# Refining a nanobody against a bacterial nucleotidyl transferase domain protein

The starting design is a 122-residue nanobody (VHH) with no reliably predicted position on its target, a bacterial polymerase nucleotidyl transferase domain-containing protein.

Target sequence: MHPAIQQYQPAIAELCRRYHVRKLEVFGSAARGSDFDPALSDADFLVEFASEGQAPSLHAFFGLRRELEQLIGREVDLAETAALRNPYVRAKIEQSRELVYAA

Starting nanobody: AVQLQASGGGFVQPGGSLRLSCAASGFTGRIRDEGWFRQAPGKEREFVSYILVKFIQEYYEDSVKGRFTISRDNSKNTVYLQMNSLRAEDTATYYCAAYVYRRGSLELHLYWGQGTQVTVSS

This is the structural model for those sequences.
Amino acid sequence: MHPAIQQYQPAIAELCRRYHVRKLEVFGSAARGSDFDPALSDADFLVEFASEGQAPSLHAFFGLRRELEQLIGREVDLAETAALRNPYVRAKIEQSRELVYAA
Amino acid sequence: AVQLQASGGGFVQPGGSLRLSCAASGFTGRIRDEGWFRQAPGKEREFVSYILVKFIQEYYEDSVKGRFTISRDNSKNTVYLQMNSLRAEDTATYYCAAYVYRRGSLELHLYWGQGTQVTVSS
């Protein structure tokens, strides 16, 4: 995990608790670190919300994305496993992923 | 100025189909996300469907799953909502919305279209 993301890990954990996240992972260049450009790279996350058999609200999804962007100071994109339909994105996630938060 | 032009609404009988379009223009940055919302008289505006352009993630409100399909034509900067098996409770003004970056900025701005009326009645 690149230091530009890792430095925020405690604050990310607090956001995850507030939004009832079960698991948050970083993937892509932010996870690899070696090809992350601090000036240009976005930060991509895979999220699973804590749900007792119910889909999470879009308010939780977009709220978490907004607050992560504000915290980290760069573009953040969230991928939610249940909503992924692009097999290329799924393959990219499997190539590089690292745990950031688990409930 | 960013403009979202929604069209394709109309009168249709129950069980019928309509295809809504929302063309975006006047933006200087890129469009990040787009979606459809609706508002029936006397009710709050509610979420219908949304598409995240980067990951091609589609979201649907439970009552429209299996009947409505969101899609996007990137070459035309136009988002569509294909509405099949329409019901009386789908009657509403449908609004498109987009989150758009400004050129040279990470700041996202939310824009709304004027809406297009969909009426489902026998």

Every structure and outcome here comes from computation, not from an assay. Each step changes the best design so far, called the reference, and compares the variant with it. Residues are numbered sequentially along each chain, not by an antibody scheme, and all changes are in the binder.

## Step 1: G29S

G29 in CDR1, whose contacts are unknown, becomes serine. Set against the reference, the G29S variant is indistinguishable in predicted binding. The nanobody still has no settled position, and glycine stays.

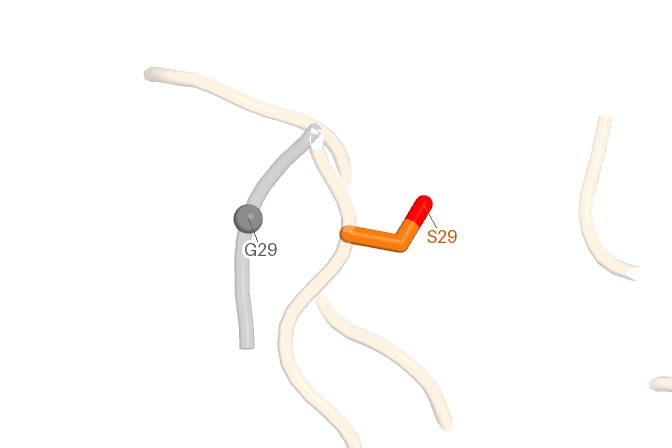
G29S, with no target residue near enough to draw; close-ups show old side chains in gray, new ones in orange and target residues in blue. The close-ups each come from a single predicted structure, whose polar contacts are dashed; the text follows the consensus of the predictions, so the two can differ.

## Step 2: Y101F

Y101 in CDR3, also without assignable contacts, loses its hydroxyl. The Y101F variant shows better predicted binding and becomes the reference. The nanobody now takes a defined position, with F101 against target E75. A plain ring may suit the carbon stretch of that glutamate, though there is no earlier pose to compare.

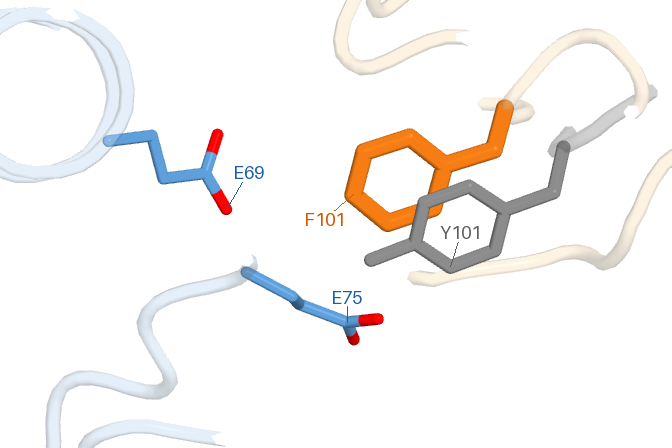
Y101F beside target E69 and E75.

## Step 3: Y50M, F55M, Q57I and L108E

In CDR2, Y50 rests on target L58 and F62, and F55 sits among target F27, D44, D77, L78, A79 and V89. Binder Q57 hydrogen-bonds to the target backbone at L78 and E80 and touches A79, A83 and L84. L108 in CDR3 grazes target R65.

No effect on affinity is expected from these changes, and the reference stays. M50, M55 and I57 keep only part of the packing, while the Q57 hydrogen bonds and a salt bridge from binder K54 to target D44 disappear. A new salt bridge from E108 to target R65 may offset the losses.

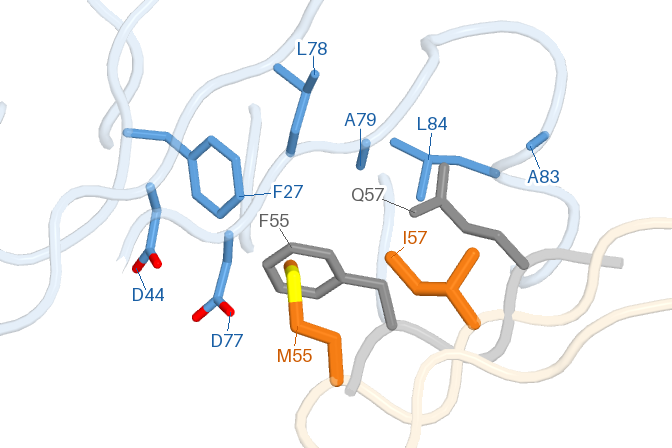
F55M and Q57I with target F27, D44, D77, L78, A79, A83 and L84.

## Step 4: Y59E

Y59 in CDR2 lies against target L58 and A83 and hydrogen-bonds to target E80. Y59E yields a binder predicted to grip far less firmly than the reference, and it is dropped. The variant cannot be placed reliably. Glutamate probably both sacrifices the ring's packing and brings a negative charge up to target E80.

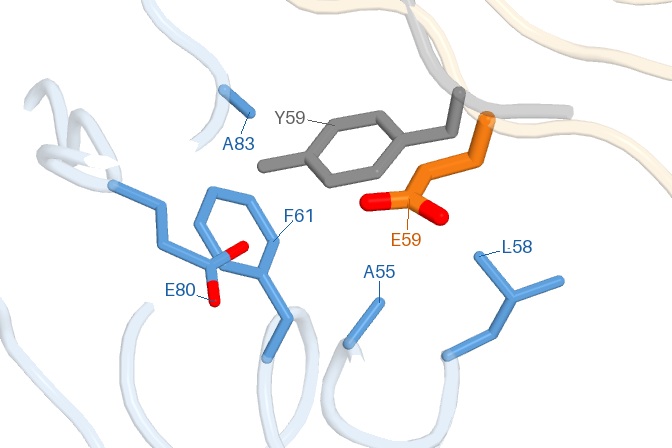
Y59E with target A55, L58, F61, E80 and A83.

## Step 5: Y50L, L52D, K54I and Q57Y

These changes all fall in CDR2. Y50 and Q57 make the contacts described above, L52 touches target F61, and K54 forms salt bridges with target D42, D44 and D77.

The modelled variant is likely a far poorer binder than the reference and is discarded. No dependable pose remains. Removing a positive charge from an acidic patch and putting aspartate beside a phenylalanine are both plausible causes, but neither is tested alone.

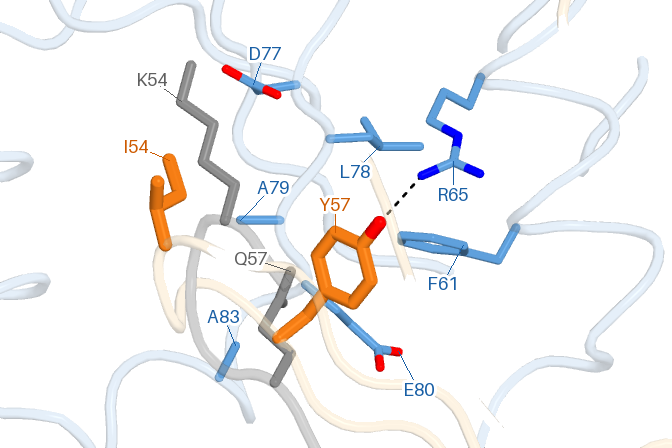
Q57Y and K54I with target F61, R65, D77, L78, A79, E80 and A83.

## Step 6: R32F, Y50Q, F55L and Y99F

R32 in CDR1 forms salt bridges with target E69 and D77, hydrogen-bonds to the backbone of target V76, and lies against target R65 despite their like charges. Y50 and CDR3's Y99 both touch target F62, while F55 occupies the patch around target F27.

Against the reference, this variant's computed binding is far inferior, so it is set aside. It has no stable placement. Lost charge pairing and lost aromatic packing could each contribute.

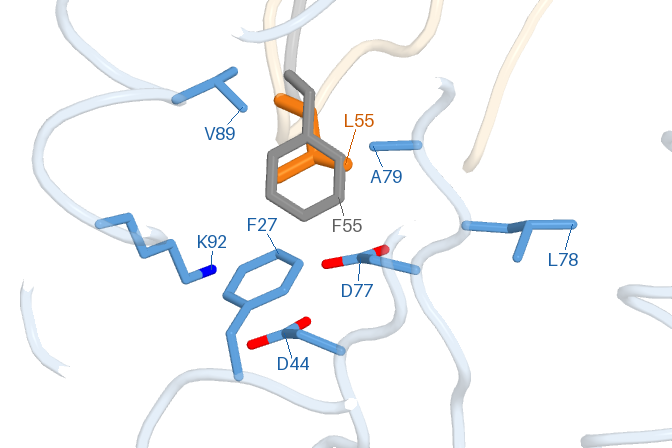
F55L with target F27, D44, D77, L78, A79, V89 and K92.

## Step 7: L52I

L52 in CDR2, which touches target F61, becomes its isomer isoleucine. The L52I variant shows stronger modelled binding and is the new reference. I52 still meets target F61. Elsewhere, binder L106 gains a backbone hydrogen bond to target R66, and binder F55 loses contact with target D44. Branching nearer the backbone may subtly reseat the nanobody, but the local contacts do not explain the gain.

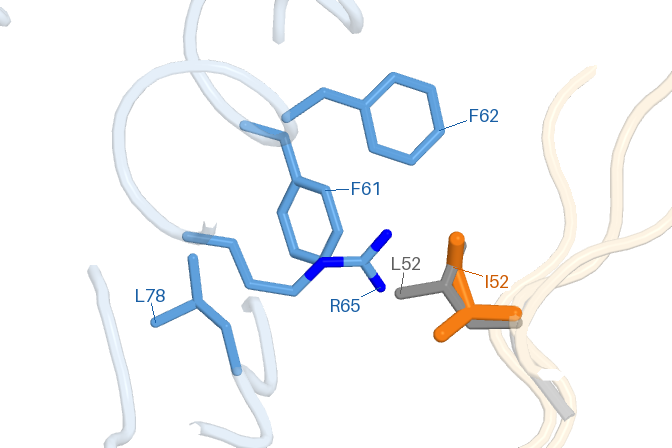
L52I with target F61, F62, R65 and L78.

## Step 8: R32Y

In this reference, binder R32 pairs with target E69, bonds to the target V76 backbone and leans on target R65. The predicted effect of R32Y on affinity is detrimental, so arginine stays.

Y32 hydrogen-bonds to target E75 instead. Binder R30 loses its salt bridge to that glutamate, and binder L106 leaves target R66 and R74. New packing of binder I56 on target N86 and binder Q57 on target E80 apparently cannot compensate.

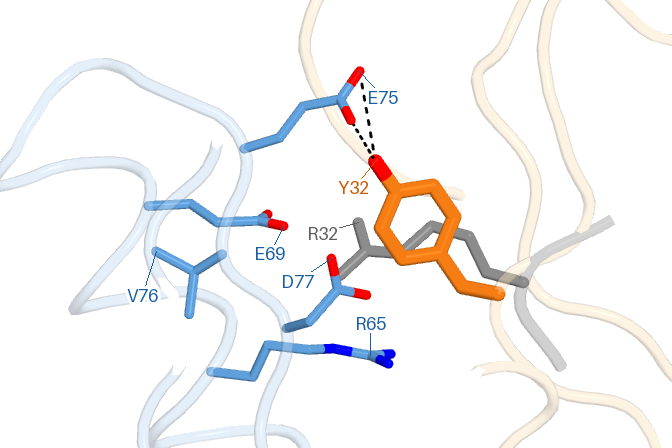
R32Y with target R65, E69, E75, V76 and D77.

## Step 9: R32Q

The same arginine now becomes glutamine, which is polar but neutral. R32Q yields a binder expected to hold the target less firmly, and it is not kept. Q32 preserves the contacts with target R65 and V76 but cannot form the salt bridge to E69, and binder L106 loses its bond to target R66. This suggests that the positive charge matters as well as the hydrogen bond.

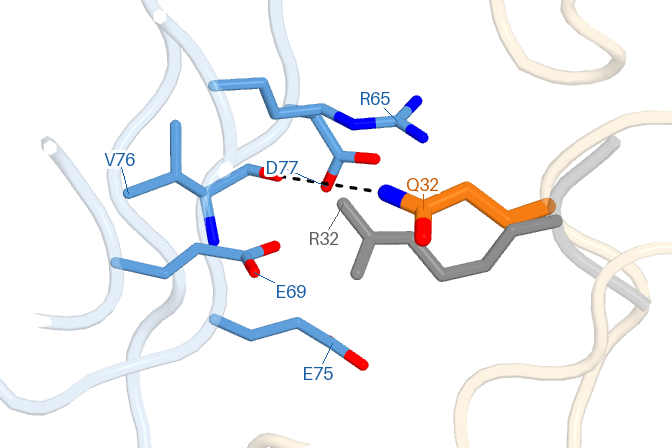
R32Q with target R65, E69, E75, V76 and D77.

## Step 10: D33G, K54I, Y59N and L106E

D33 in CDR1 forms a salt bridge with target R65, and K54 pairs with the target's aspartates. Y59 contacts target L58, E80 and A83, while L106 in CDR3 contacts target R66, G73 and R74.

With these changes the nanobody is predicted to be a far poorer binder, and the reference stands. Its position becomes uncertain. Several polar and packing contacts are put at risk together, so no single change takes the blame.

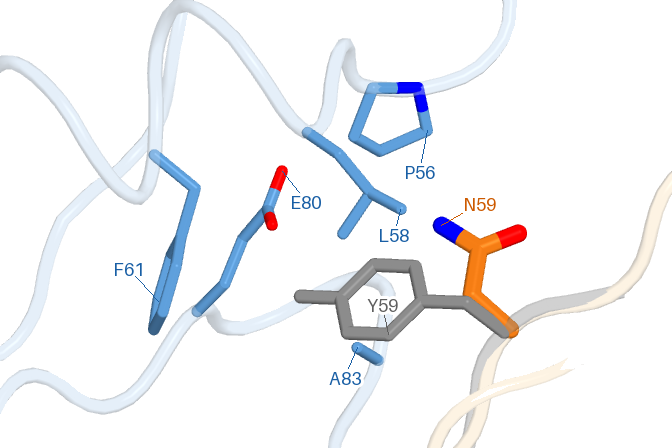
Y59N, laid onto the reference pose, with target P56, L58, F61, E80 and A83.

## Step 11: R32L

Leucine replaces binder R32, the partner of target R65, E69 and V76. Compared with the reference, the R32L variant is far inferior in predicted binding and is rejected. No convincing pose emerges. A leucine side chain offers neither charge nor hydrogen bonds, which may be why it fares worse than glutamine or tyrosine at this polar site.

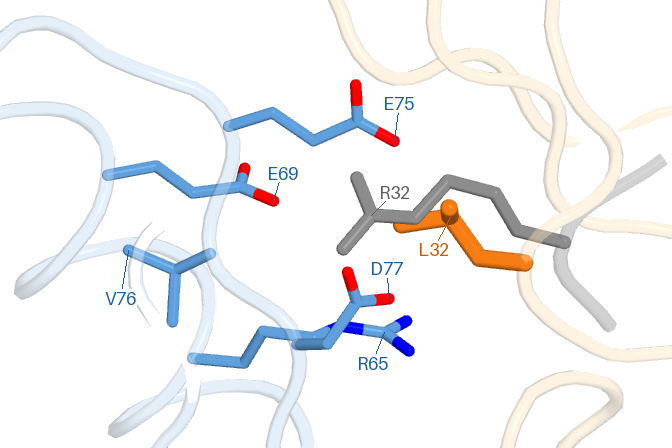
R32L with target R65, E69, E75, V76 and D77.

## Step 12: I56E, E58T and L106V

In CDR2, I56 brushes target A83 and N86, and E58 forms a salt bridge with target R85. L106 meets target R66, G73 and R74. The combined variant shows improved computed binding, and all three changes carry forward.

E56 hydrogen-bonds to target N86, but T58 only skims target A83 and R85, V106 has no lasting contact, and binder K54 loses its bridge to target D44. The new hydrogen bond may help, though with so much lost the contacts explain the gain poorly.

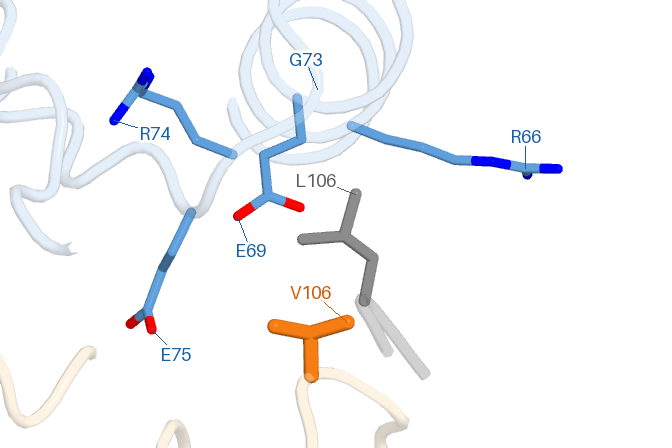
L106V with target R66, E69, G73, R74 and E75.

## Step 13: T58E

Binder T58, in faint contact with target A83 and R85, reverts to glutamate. No effect on affinity is expected from T58E, so threonine remains. E58 packs against target R85, restores that salt bridge and makes a backbone-to-backbone hydrogen bond with target A83. The cost of stripping water from the charges may cancel the benefit. The result also suggests that E58T did not drive the previous gain.

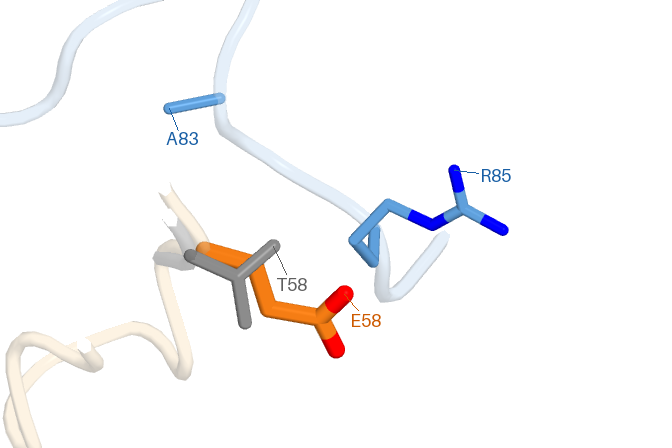
T58E with target A83 and R85.

## Step 14: R32W, K54R and E56H

Binder R32 pairs with target E69, K54 pairs with target D77, and E56 hydrogen-bonds to target N86. Changing all three yields a binder with a far weaker predicted grip, and the reference is retained. The variant has no reliable pose. Tryptophan may fit badly among the charged residues, but this step cannot separate the changes.

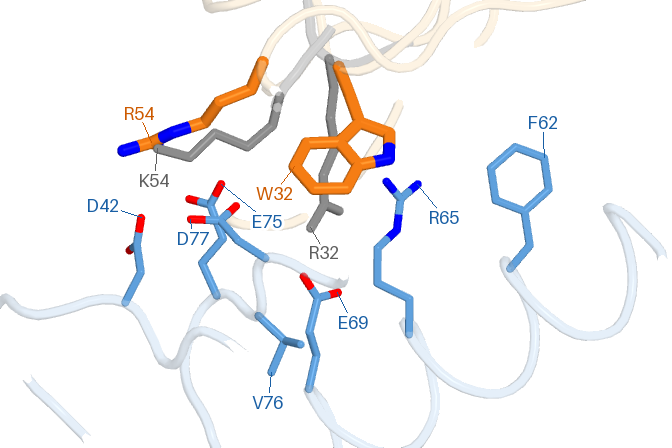
R32W and K54R, laid onto the reference pose, with target D42, F62, R65, E69, E75, V76 and D77.

## Step 15: G29F, I52L, F101L and R102D

Binder I52 now touches target F61 and F62, and F101 rests on target E75. G29 in CDR1 and R102 in CDR3 make no persistent contact. As modelled, this variant is likely a poorer binder and is not adopted.

L52 reaches only target F61, L101 hardly meets target E75, and binder Y50 loses target L58. F29 and D102 remain unengaged. Looser packing may outweigh the salt bridges gained from binder R32 to target E75 and from binder K54 to target D42.

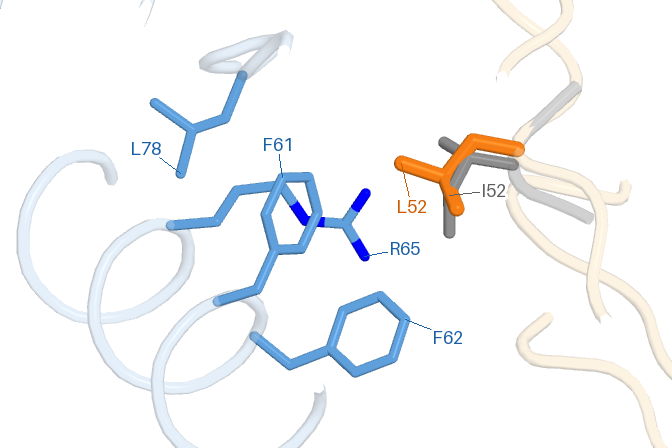
I52L with target F61, F62, R65 and L78.

## Step 16: E34M, V53I, R102D and L108P

E34 in CDR1, V53 in CDR2, and R102 and L108 in CDR3 all lack steady contact with the target. Set against the reference, the variant has superior predicted binding and replaces it. The new residues make no steady contact either, but binder Y99 gains packing against target F62. The benefit may come indirectly through loop shape, and it cannot be assigned to one change.

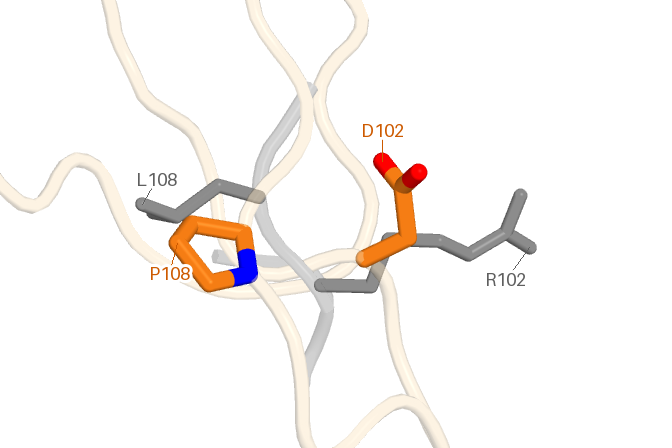
L108P and R102D, with no target residue near enough to draw.

## Step 17: R32W

Binder R32, still engaged with target R65, E69 and V76, becomes tryptophan, this time as the only change. The R32W variant shows far poorer predicted binding and is dropped. It has no well-defined pose, probably because a bulky neutral ring cannot reproduce arginine's charge pairing and reach. This change could therefore account for much of the loss in step 14.

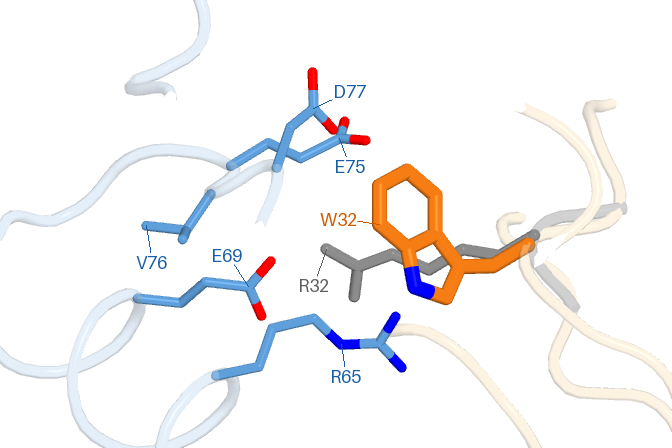
R32W, laid onto the reference pose, with target R65, E69, E75, V76 and D77.

## Step 18: F55N

F55 in CDR2 nestles against target F27, D77, A79 and V89. The expected effect of F55N on affinity is strongly detrimental, and phenylalanine stays. The variant cannot be positioned with confidence. Small, polar asparagine probably leaves this largely hydrophobic patch unfilled. Methionine is tolerated alongside other changes in step 3, so nonpolar bulk may matter more than the ring itself.

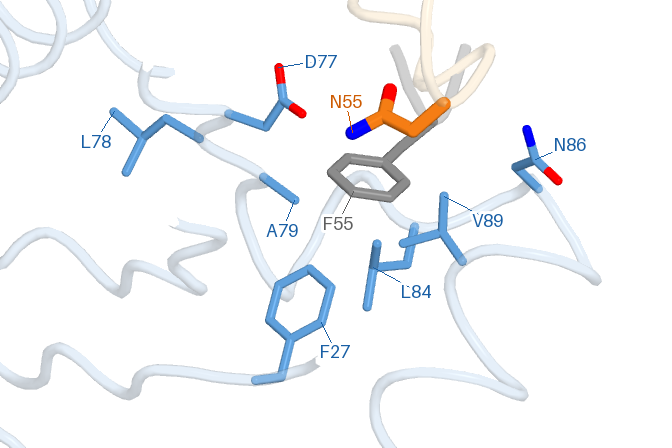
F55N with target F27, D77, L78, A79, L84, N86 and V89.

## The final design

The best design is the one from step 16, carrying E34M, L52I, V53I, I56E, E58T, Y101F, R102D, L106V and L108P. It is predicted to bind far better than the start, and its modelled interface is moderately confident.

Final nanobody: AVQLQASGGGFVQPGGSLRLSCAASGFTGRIRDMGWFRQAPGKEREFVSYIIIKFEQTYYEDSVKGRFTISRDNSKNTVYLQMNSLRAEDTATYYCAAYVFDRGSVEPHLYWGQGTQVTVSS

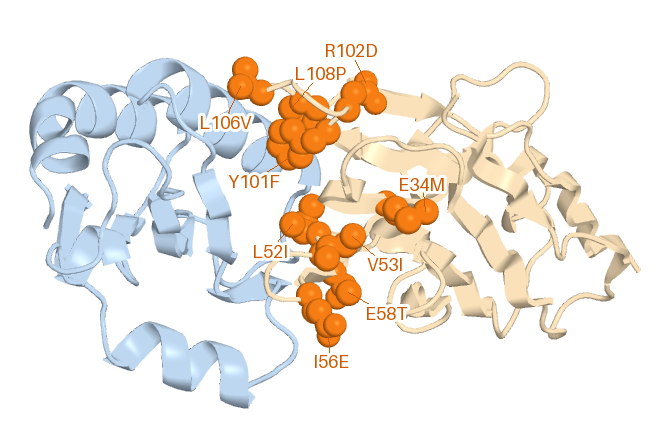
The final complex, with the target in pale blue, the binder in pale orange and side chains that differ from the start as orange spheres.

## What this target wants from a binder

The predictions favor hydrophobic packing bordered by matched charges. Binder F47, Y50, I52, Y59 and Y99 cover the target's helical face at L58, F61 and F62, with isoleucine preferred to leucine at 52. Y59 also hydrogen-bonds to target E80. Position 55 calls for a large nonpolar side chain against target F27, A79 and V89, and position 101 favors phenylalanine over tyrosine.

Among the charges, binder R32 has the clearest support: it pairs with target E69, and every replacement tried lowers predicted binding. Binder R30, D33 and K54 pair with target E75, R65 and D77 respectively, and binder Q57 bonds to the target backbone, though none of these is tested alone. Position 58 accepts threonine or glutamate.

The predictions argue against neutral residues at binder position 32, especially leucine or tryptophan, against a small polar residue at 55, and against an acid at 59. They favor keeping these anchors while varying the surrounding loop positions, including those that do not touch the target.